Researcher: The target is an AMIN-like domain-containing (lipo)protein from an unclassified Streptomyces, possibly just one domain of it.

Target sequence: ECDGRPRRTACSFDRIVIDVKGKLPPTTVRRVKELRYDGSGKKVPLAGKHFLEIKFSPAAAHNNAGRNVYKGPRLIKLNLPKLKGFALTGDFEGVVTFGAAFDSKPSYTTKQLHRPERFVLDIAHRNTCRPSH

Starting minibinder: MSEDEPPELLRLEFSDEEDYRRAIRSLEEQGFRFVREPSEELRERIPEPLPDSFGLELLPFRDGGDQSAYAERPPQ

In silico complex, binder last:
């Protein structure tokens, strides 16, 4: 059951985990040409040439009293070889949107984890990170 | 009344220690302060990182103050 669990190859990844209060809502990830903030429409100031948009719906980053409940940073720059940054880009009408920026086209997988509820985005550094076996 | 949801946390995990160290440096340059321990309440909500990975928790923003982070395996 655990014989293949540990990563023993030279393959590298970056992983983004978003912890969610309550039940993890339906989530979509799509490739977009640029990241923009929902409210202002301004471009999100992240470096990179490739972008993923992550949407949670129905969801809110604020409670019923209108207070912001997402307590993580609204924008971070990481300046890694592939993952350049991550931002909260929208919280409007039941949709919460995040964006991730990359210097090269990401090869990625997603998963939903429970107890606690989490959305996970795994970004492989190289497309050759397949074990020979 | 405490209306606060548990902090929604952004956490990063890296398979490569070099990328982990780069991420830490980048966060420090952006003004993140690395704390030695998150609060007990927050610590109970942070899942343990996967084996053979390096985790960073981006901690809740408090009182309009500095951004904070916690490194699960501080670099040597």
């Amino acid at each position: 059951e655990c014989d293949g669990r540990p990563r023993r190859t030279a393959c590298s990844f970056d992983r983004i985990v978003i912890d969610v209060k309550g039940k993890l809502p339906p989530t979509t990830v799509r490739r977009v040409k640029e990241l923009r903030y929902d409210g202002s429409g301004k471009k999100v100031p992240l470096a990179g040439k490739h972008f993923l948009e992550i949407k949670f719906s129905p969801a809110a980053a604020h409670n019923n009293a209108g207070r912001n409940v997402y307590k993580g940073p609204r924008l971070i720059k990481l300046n890694l070889p592939k993952l350049k940054g991550f931002a909260l880009t929208g919280d409007f009408e039941g949709v919460v949107t995040f964006g991730a920026a990359f210097d090269s086209k990401p090869s990625y997988t997603t998963k939903q984890l429970h107890r606690p509820e989490r959305f996970v985005l795994d970004i492989a550094h190289r497309n050759t990170c397949r074990p020979s076996h | 009344m405490s209306e606060d949801e548990p902090p929604e946390l952004l956490r990063l995990e890296f398979s490569d220690e070099e990328d982990y160290r780069r991420a830490i440096r980048s966060l420090e340059e952006q003004g993140f302060r690395f704390v030695r321990e998150p609060s007990e309440e927050l610590r109970e909500r942070i899942p343990e990182p996967l084996p053979d990975s390096f985790g960073l928790e981006l901690l809740p923003f408090r009182d309009g103050g500095d951004q904070s982070a916690y490194a699960e395996r501080p670099p040597q």

Modeller: All structures and binding changes here are computed by a prediction model, not measured in the lab.

Researcher: The first round changes the binder by p.Glu8Asp. True or false: it binds about as well as the starting design, our baseline?

Modeller: True, they are predicted to bind about equally. Glu8, in the binder's N-terminal loop, lies against target Val20, Lys21 and Tyr70. The shorter aspartate keeps the charge and the Lys21 contact, and its backbone hydrogen-bonds to target Asp19 instead of Gly72. The loop seems able to adjust, and the baseline stays.

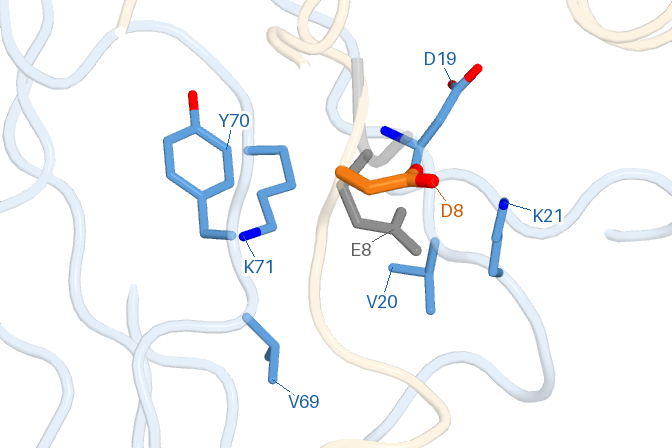
Binder p.Glu8Asp near target Asp19, Val20, Lys21 and Tyr70, with the old side chain gray, the new one orange and target residues blue. Only one of the repeated predictions is pictured each time, with dashes for its possible hydrogen bonds; the text goes by what most predictions agree on, which may be fewer bonds.

Researcher: Would p.Pro7Ala hurt how the binder sticks?

Modeller: No, it is predicted to help. Pro7, in the same loop, rests against target Lys71, whereas Ala7 makes a backbone hydrogen bond with target Lys21. Removing proline frees the backbone and restores its amide hydrogen, which may let the loop settle better. This becomes the baseline.

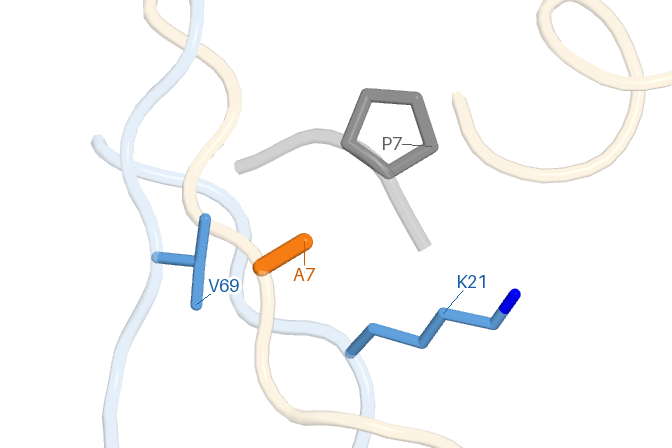
Binder p.Pro7Ala beside target Lys21 and Val69, with the old binder laid onto the new pose.

Researcher: Would p.Pro60Val + p.Gly64Asp bind better or worse than the baseline?

Modeller: Better, by prediction. In the binder's second strand, Pro60 touches target Lys71, while Val60 sits against target Pro73. Valine suits a strand and offers a nonpolar surface to that ring. Loop position 64 has no lasting contact before or after. Valine is the more visible explanation, but the changes come together, and both carry forward.

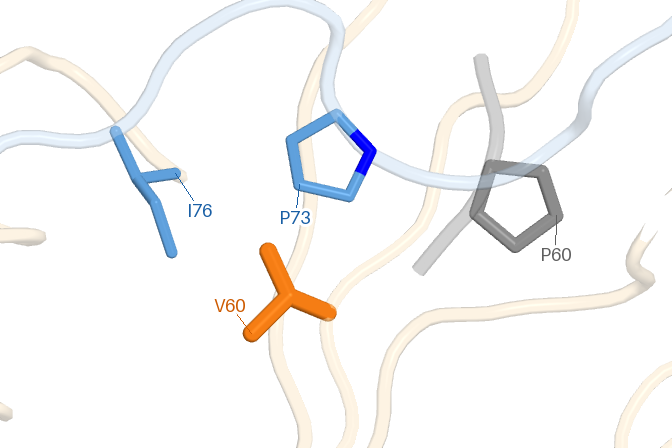
Binder p.Pro60Val with target Pro73 and Ile76, the old binder laid onto the new pose.

Researcher: Does p.Ala23Arg + p.Glu29Gln + p.Phe54Met reduce affinity?

Modeller: Yes, predicted affinity falls sharply, and the model cannot place the binder reliably. In the baseline, Ala23 in the first helix grazes target Leu78 and Leu80, Glu29 makes no stable contact, and loop residue Phe54 meets target Phe13. A bulky charge beside the leucines or the loss of an aromatic partner could be responsible, but without a trustworthy pose these are guesses. The baseline stands.

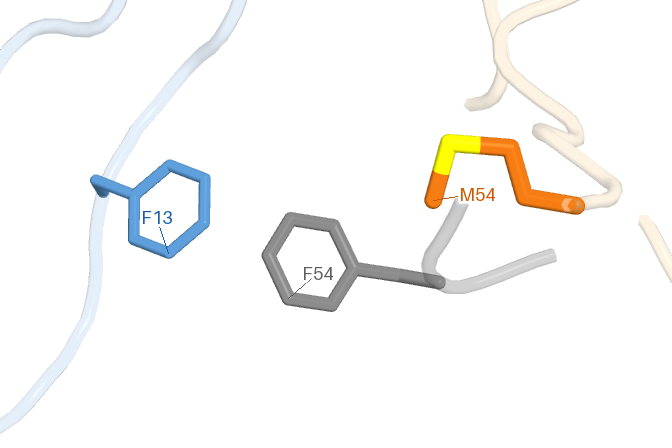
Binder p.Phe54Met near target Phe13, with the variant laid onto the earlier design's pose.

Researcher: Is binding lost with p.Glu8Pro + p.Val60Pro?

Modeller: Yes, predicted binding declines. Position 8 trades target Lys21 for Tyr70, and position 60 leaves target Pro73 and only brushes Lys71. Binder Asp52 also loses its salt bridge to target Arg15. Giving up the valine contact may matter, though either proline could constrain the backbone unfavorably. Neither is kept.

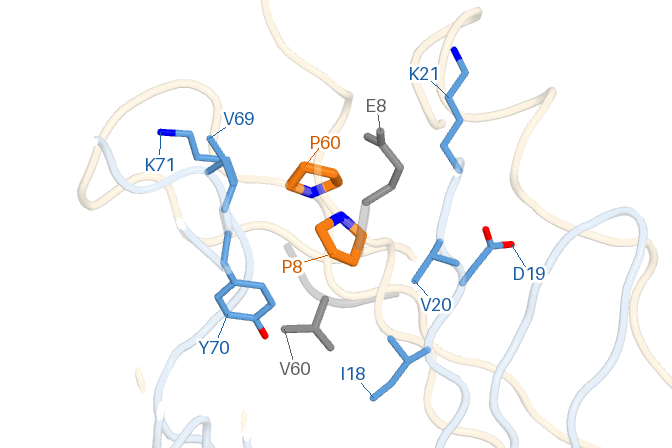
Binder p.Glu8Pro + p.Val60Pro, with target residues including Lys21, Tyr70 and Lys71.

Researcher: Would p.Ala7Lys + p.Arg62Val disrupt binding?

Modeller: No, predicted binding looks undisturbed. Ala7, whose backbone now bonds to target Lys71, becomes a lysine that just skims target Asp19, so that bond seems dispensable. In the second strand, Arg62 hydrogen-bonds to target Asn68, Tyr70 and Gly72 but sits near the positive Arg74. Valine gives up those bonds and the repulsion, while keeping a backbone bond to target Lys71 and contact with Pro73. The effects may cancel, and the baseline stays.

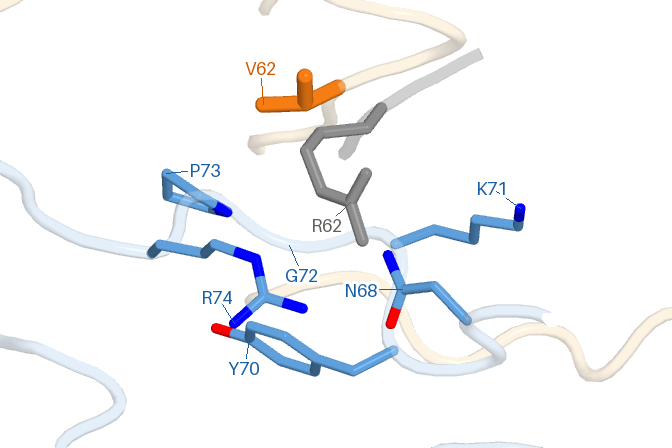
Binder p.Arg62Val alongside target Asn68 and Tyr70 through Arg74.

Researcher: True or false: p.Leu9Phe + p.Glu57Met + p.Gln67Trp binds about as well as the baseline?

Modeller: False, it is predicted to bind better. Loop residue Leu9 makes only glancing contacts, while Phe9 lies against target Asp19. In the third strand, Gln67 skims target Pro73 through Leu75, while Trp67 settles onto Gly72 and Pro73, where a flat ring can cover backbone and proline. Position 57 stays off the interface. The aromatics plausibly add buried surface, but the pose also shifts, so no single change gets the credit. All three join the baseline.

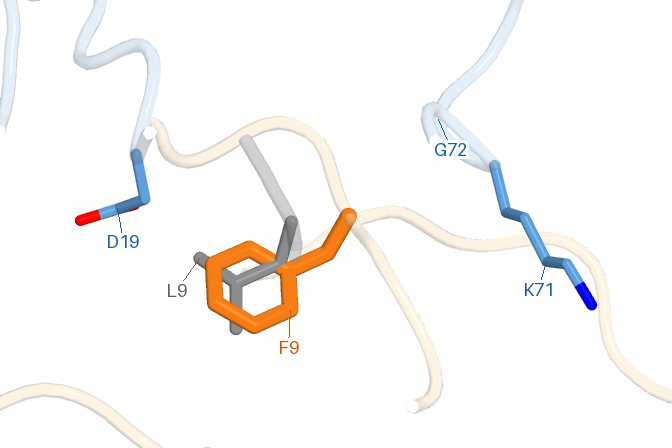
Binder p.Leu9Phe with target Asp19, Lys71 and Gly72.

Researcher: Would p.Glu8Tyr + p.Pro47Gly + p.Asp63Glu hurt binding?

Modeller: No, the prediction shows no real effect. Glu8 touches target Lys71, whereas Tyr8 reaches a largely nonpolar patch including target Ile18, Val20, Pro25 and Phe56. Loop position 47 loses its faint touch on target Asp19, and position 63 makes no steady contact either way. Binder Leu10 and Leu50 lose target Tyr70 and Leu113 respectively, perhaps offsetting the new packing. The baseline holds.

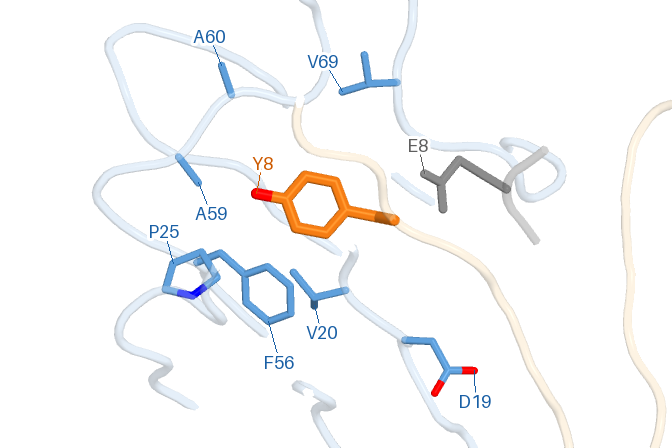
Binder p.Glu8Tyr near target Val20, Pro25, Phe56 and Val69, with the old binder laid onto the new pose.

Researcher: Would p.Ser68Tyr bind better or worse?

Modeller: Neither, it is predicted to be about the same. Position 68 follows Trp67 in the third strand, but neither serine nor tyrosine engages the target. Neighboring strand residues usually point opposite ways, which may explain why this ring adds nothing. Serine stays.

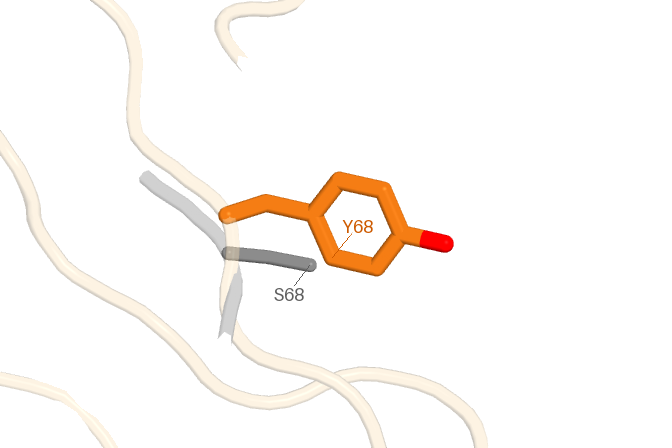
Binder p.Ser68Tyr, with no target residue close enough to draw.

Researcher: Does p.Val60Thr reduce affinity?

Modeller: Yes, predicted affinity drops. Threonine has nearly valine's shape, with a hydroxyl in place of a methyl, yet it leaves target Pro73 and only brushes Lys71, as proline does. Binder Ser26 also loses its hydrogen bond to the backbone of target Lys77. This lone change suggests that position 60 needs a nonpolar side chain that reaches Pro73. Valine stays.

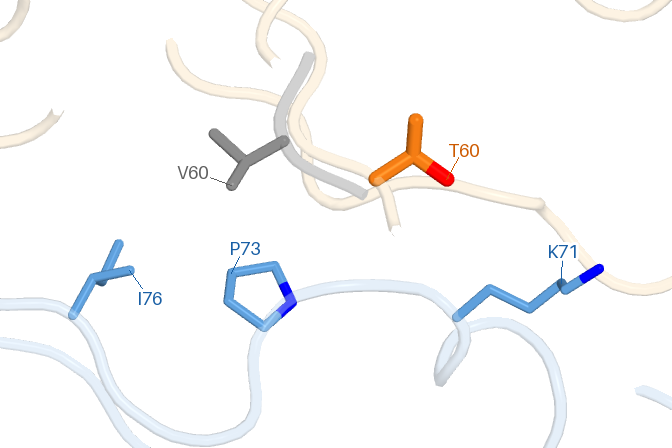
Binder p.Val60Thr with target Lys71, Pro73 and Ile76.

Researcher: Is binding lost with p.Glu3Lys?

Modeller: No, predicted binding is preserved. Position 3, near the binder's N-terminus, has no lasting target contact with either charge, so it probably faces solvent. Binder Ala7 picks up contacts with target Asp19 and Lys71, without evident benefit. The baseline is unchanged.

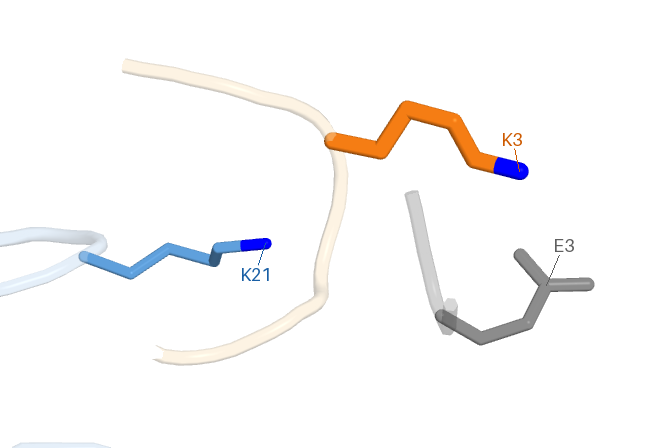
Binder p.Glu3Lys and target Lys21, with the old binder laid onto the new pose.

Researcher: Would p.Glu5Tyr + p.Glu13His disrupt binding?

Modeller: Yes, it is predicted to be badly disrupted. Loop position 5, previously free, gains contacts with target Lys21 and Val69. Glu13, in the first strand, pairs its backbone with target Arg15 and forms a salt bridge to it. Histidine keeps the pairing but loses the bridge and contact with target Val17. Losing that charge pair is the likeliest cause, though the tyrosine cannot be cleared. Both are dropped.

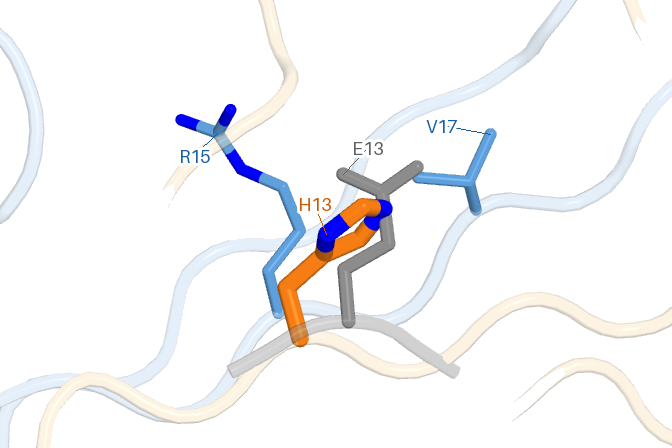
Binder p.Glu13His with target Arg15 and Val17.

Researcher: True or false: p.Glu5Leu + p.Leu27Phe binds about as well as the baseline?

Modeller: True, according to the prediction. Unlike the unengaged Glu5, Leu5 tucks against target Val20, Pro25, Phe56, Val96 and Phe98. In the first helix, Leu27 grazes target Ile76, while Phe27 meets both Ile76 and Leu78. These look like good nonpolar matches, but binder residues 8 to 10 shed contacts, so the loop may just be exchanging one grip for another. The baseline stays.

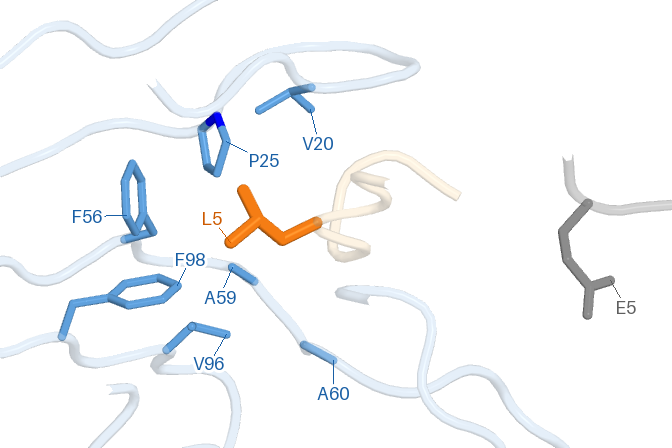
Binder p.Glu5Leu among target Val20, Pro25, Phe56, Val96 and Phe98, with the old binder laid onto the new pose.

Researcher: Would p.Ser15Thr + p.Phe61Pro hurt binding?

Modeller: Yes, it is predicted to hurt a great deal. Just past the first strand, Thr15 keeps serine's hydrogen bonds to target Phe13 but loses contact with Ser12. Phe61 has no steady target contact, and Pro61 merely brushes target Lys71. These contacts hardly explain so large a fall. Proline may distort the second strand beside Val60, but the changes are not separated. Neither is kept.

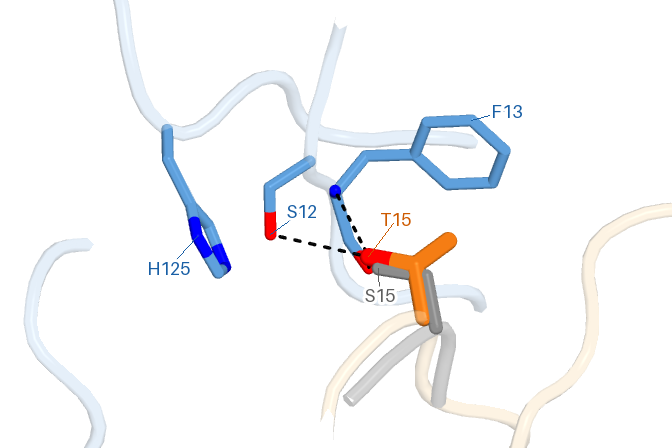
Binder p.Ser15Thr with target Ser12, Phe13 and His125.

Researcher: Would p.Leu10Tyr + p.Arg11Trp bind better or worse?

Modeller: Far worse, by prediction. Both sit in the first strand. Leu10 fits among target Tyr70, Pro73, Ile76 and Phe86. Tyr10 hydrogen-bonds to Tyr70 and reaches Ile18 and Phe98, but loses Ile76. Trp11 keeps the backbone pairing with target Val17 and escapes repulsion from Arg118, but forfeits arginine's salt bridge to target Asp19. The pose shifts, so crowding, the lost bridge or both may be to blame. The baseline stands.

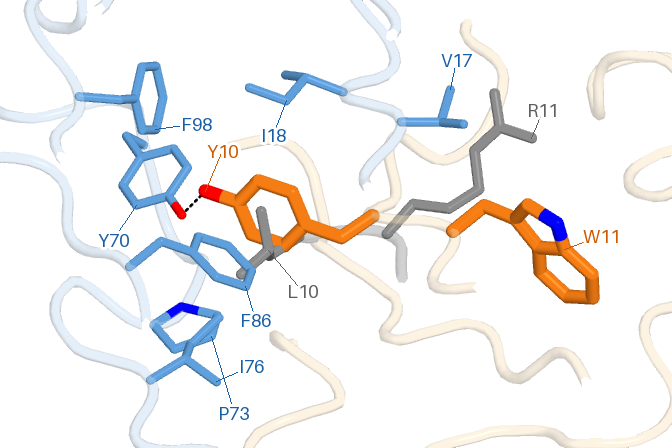
Binder p.Leu10Tyr + p.Arg11Trp, with target residues including Val17, Tyr70, Pro73, Ile76 and Phe86.

Researcher: Does p.Glu8Tyr + p.Pro47Gly + p.Leu50Ala reduce affinity?

Modeller: Yes, predicted affinity is lower. Tyr8 again reaches the patch around target Val20 and Phe56, and Gly47 only skims target Pro116. Loop residue Leu50 rests on target Arg15 and Leu113, whereas alanine makes only faint contacts, and the pose shifts. The first two changes were neutral together with p.Asp63Glu, so shortening Leu50 is the main suspect. The baseline is retained.

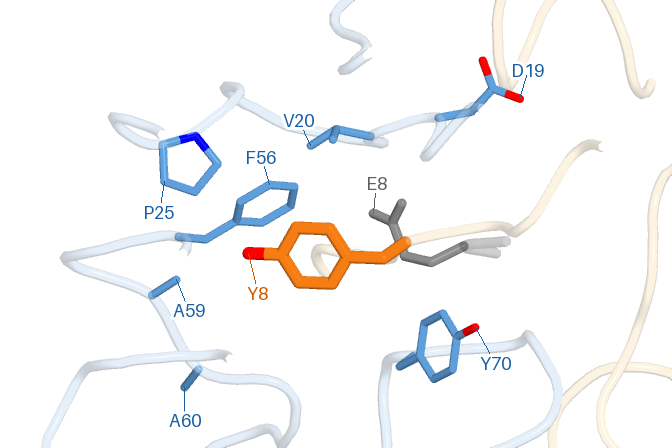
Binder p.Glu8Tyr near target Val20, Phe56 and Tyr70, with the old binder laid onto the new pose.

Researcher: Which design is best overall?

Modeller: The one carrying p.Pro7Ala + p.Leu9Phe + p.Glu57Met + p.Pro60Val + p.Gly64Asp + p.Gln67Trp. It is predicted to bind far better than the start, with a confidently modelled interface.

Final sequence: MSEDEPAEFLRLEFSDEEDYRRAIRSLEEQGFRFVREPSEELRERIPEPLPDSFGLMLLVFRDDGDWSAYAERPPQ

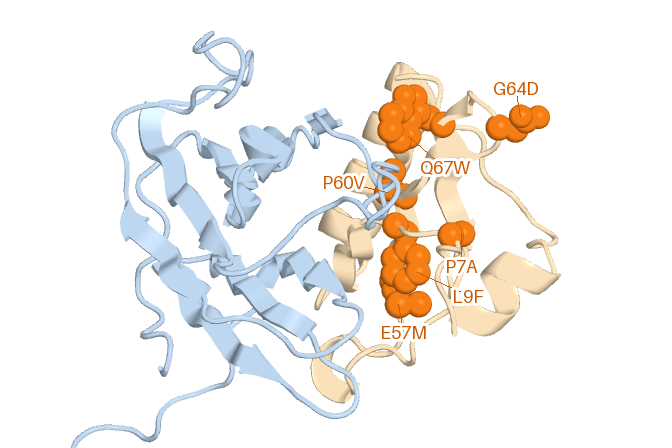
The whole final complex, with the target pale blue, the binder pale orange and side chains that differ from the start as orange spheres.

Researcher: What does this target want from a binder?

Modeller: The predictions favor a binder strand whose backbone pairs along target Phe13 to Val17. On it, they favor Arg11 opposite target Asp19, Glu13 opposite target Arg15, and leucines at 10 and 12 against the nonpolar surface of target Ile16, Ile76, Leu78 and Phe86. The binder's first helix adds hydrogen bonds from Ser26 and Gln30 to the backbone of target Lys77.

Target Pro73 favors nonpolar cover, most clearly from binder Val60. Aromatics at binder positions 9 and 67, a sizeable nonpolar residue at 50 and a non-proline at 7 also fit the predictions, although only the last was tested alone.

The predictions argue against threonine or proline at 60. Less certainly, since these come in combinations, they disfavor losing the first strand's salt bridges, enlarging Leu10, putting proline at 61, or crowding Ala23 while replacing Phe54. Extra contacts from the N-terminal loop do not by themselves ensure better predicted binding, and changes away from the interface at 3 and 68 offer no gain.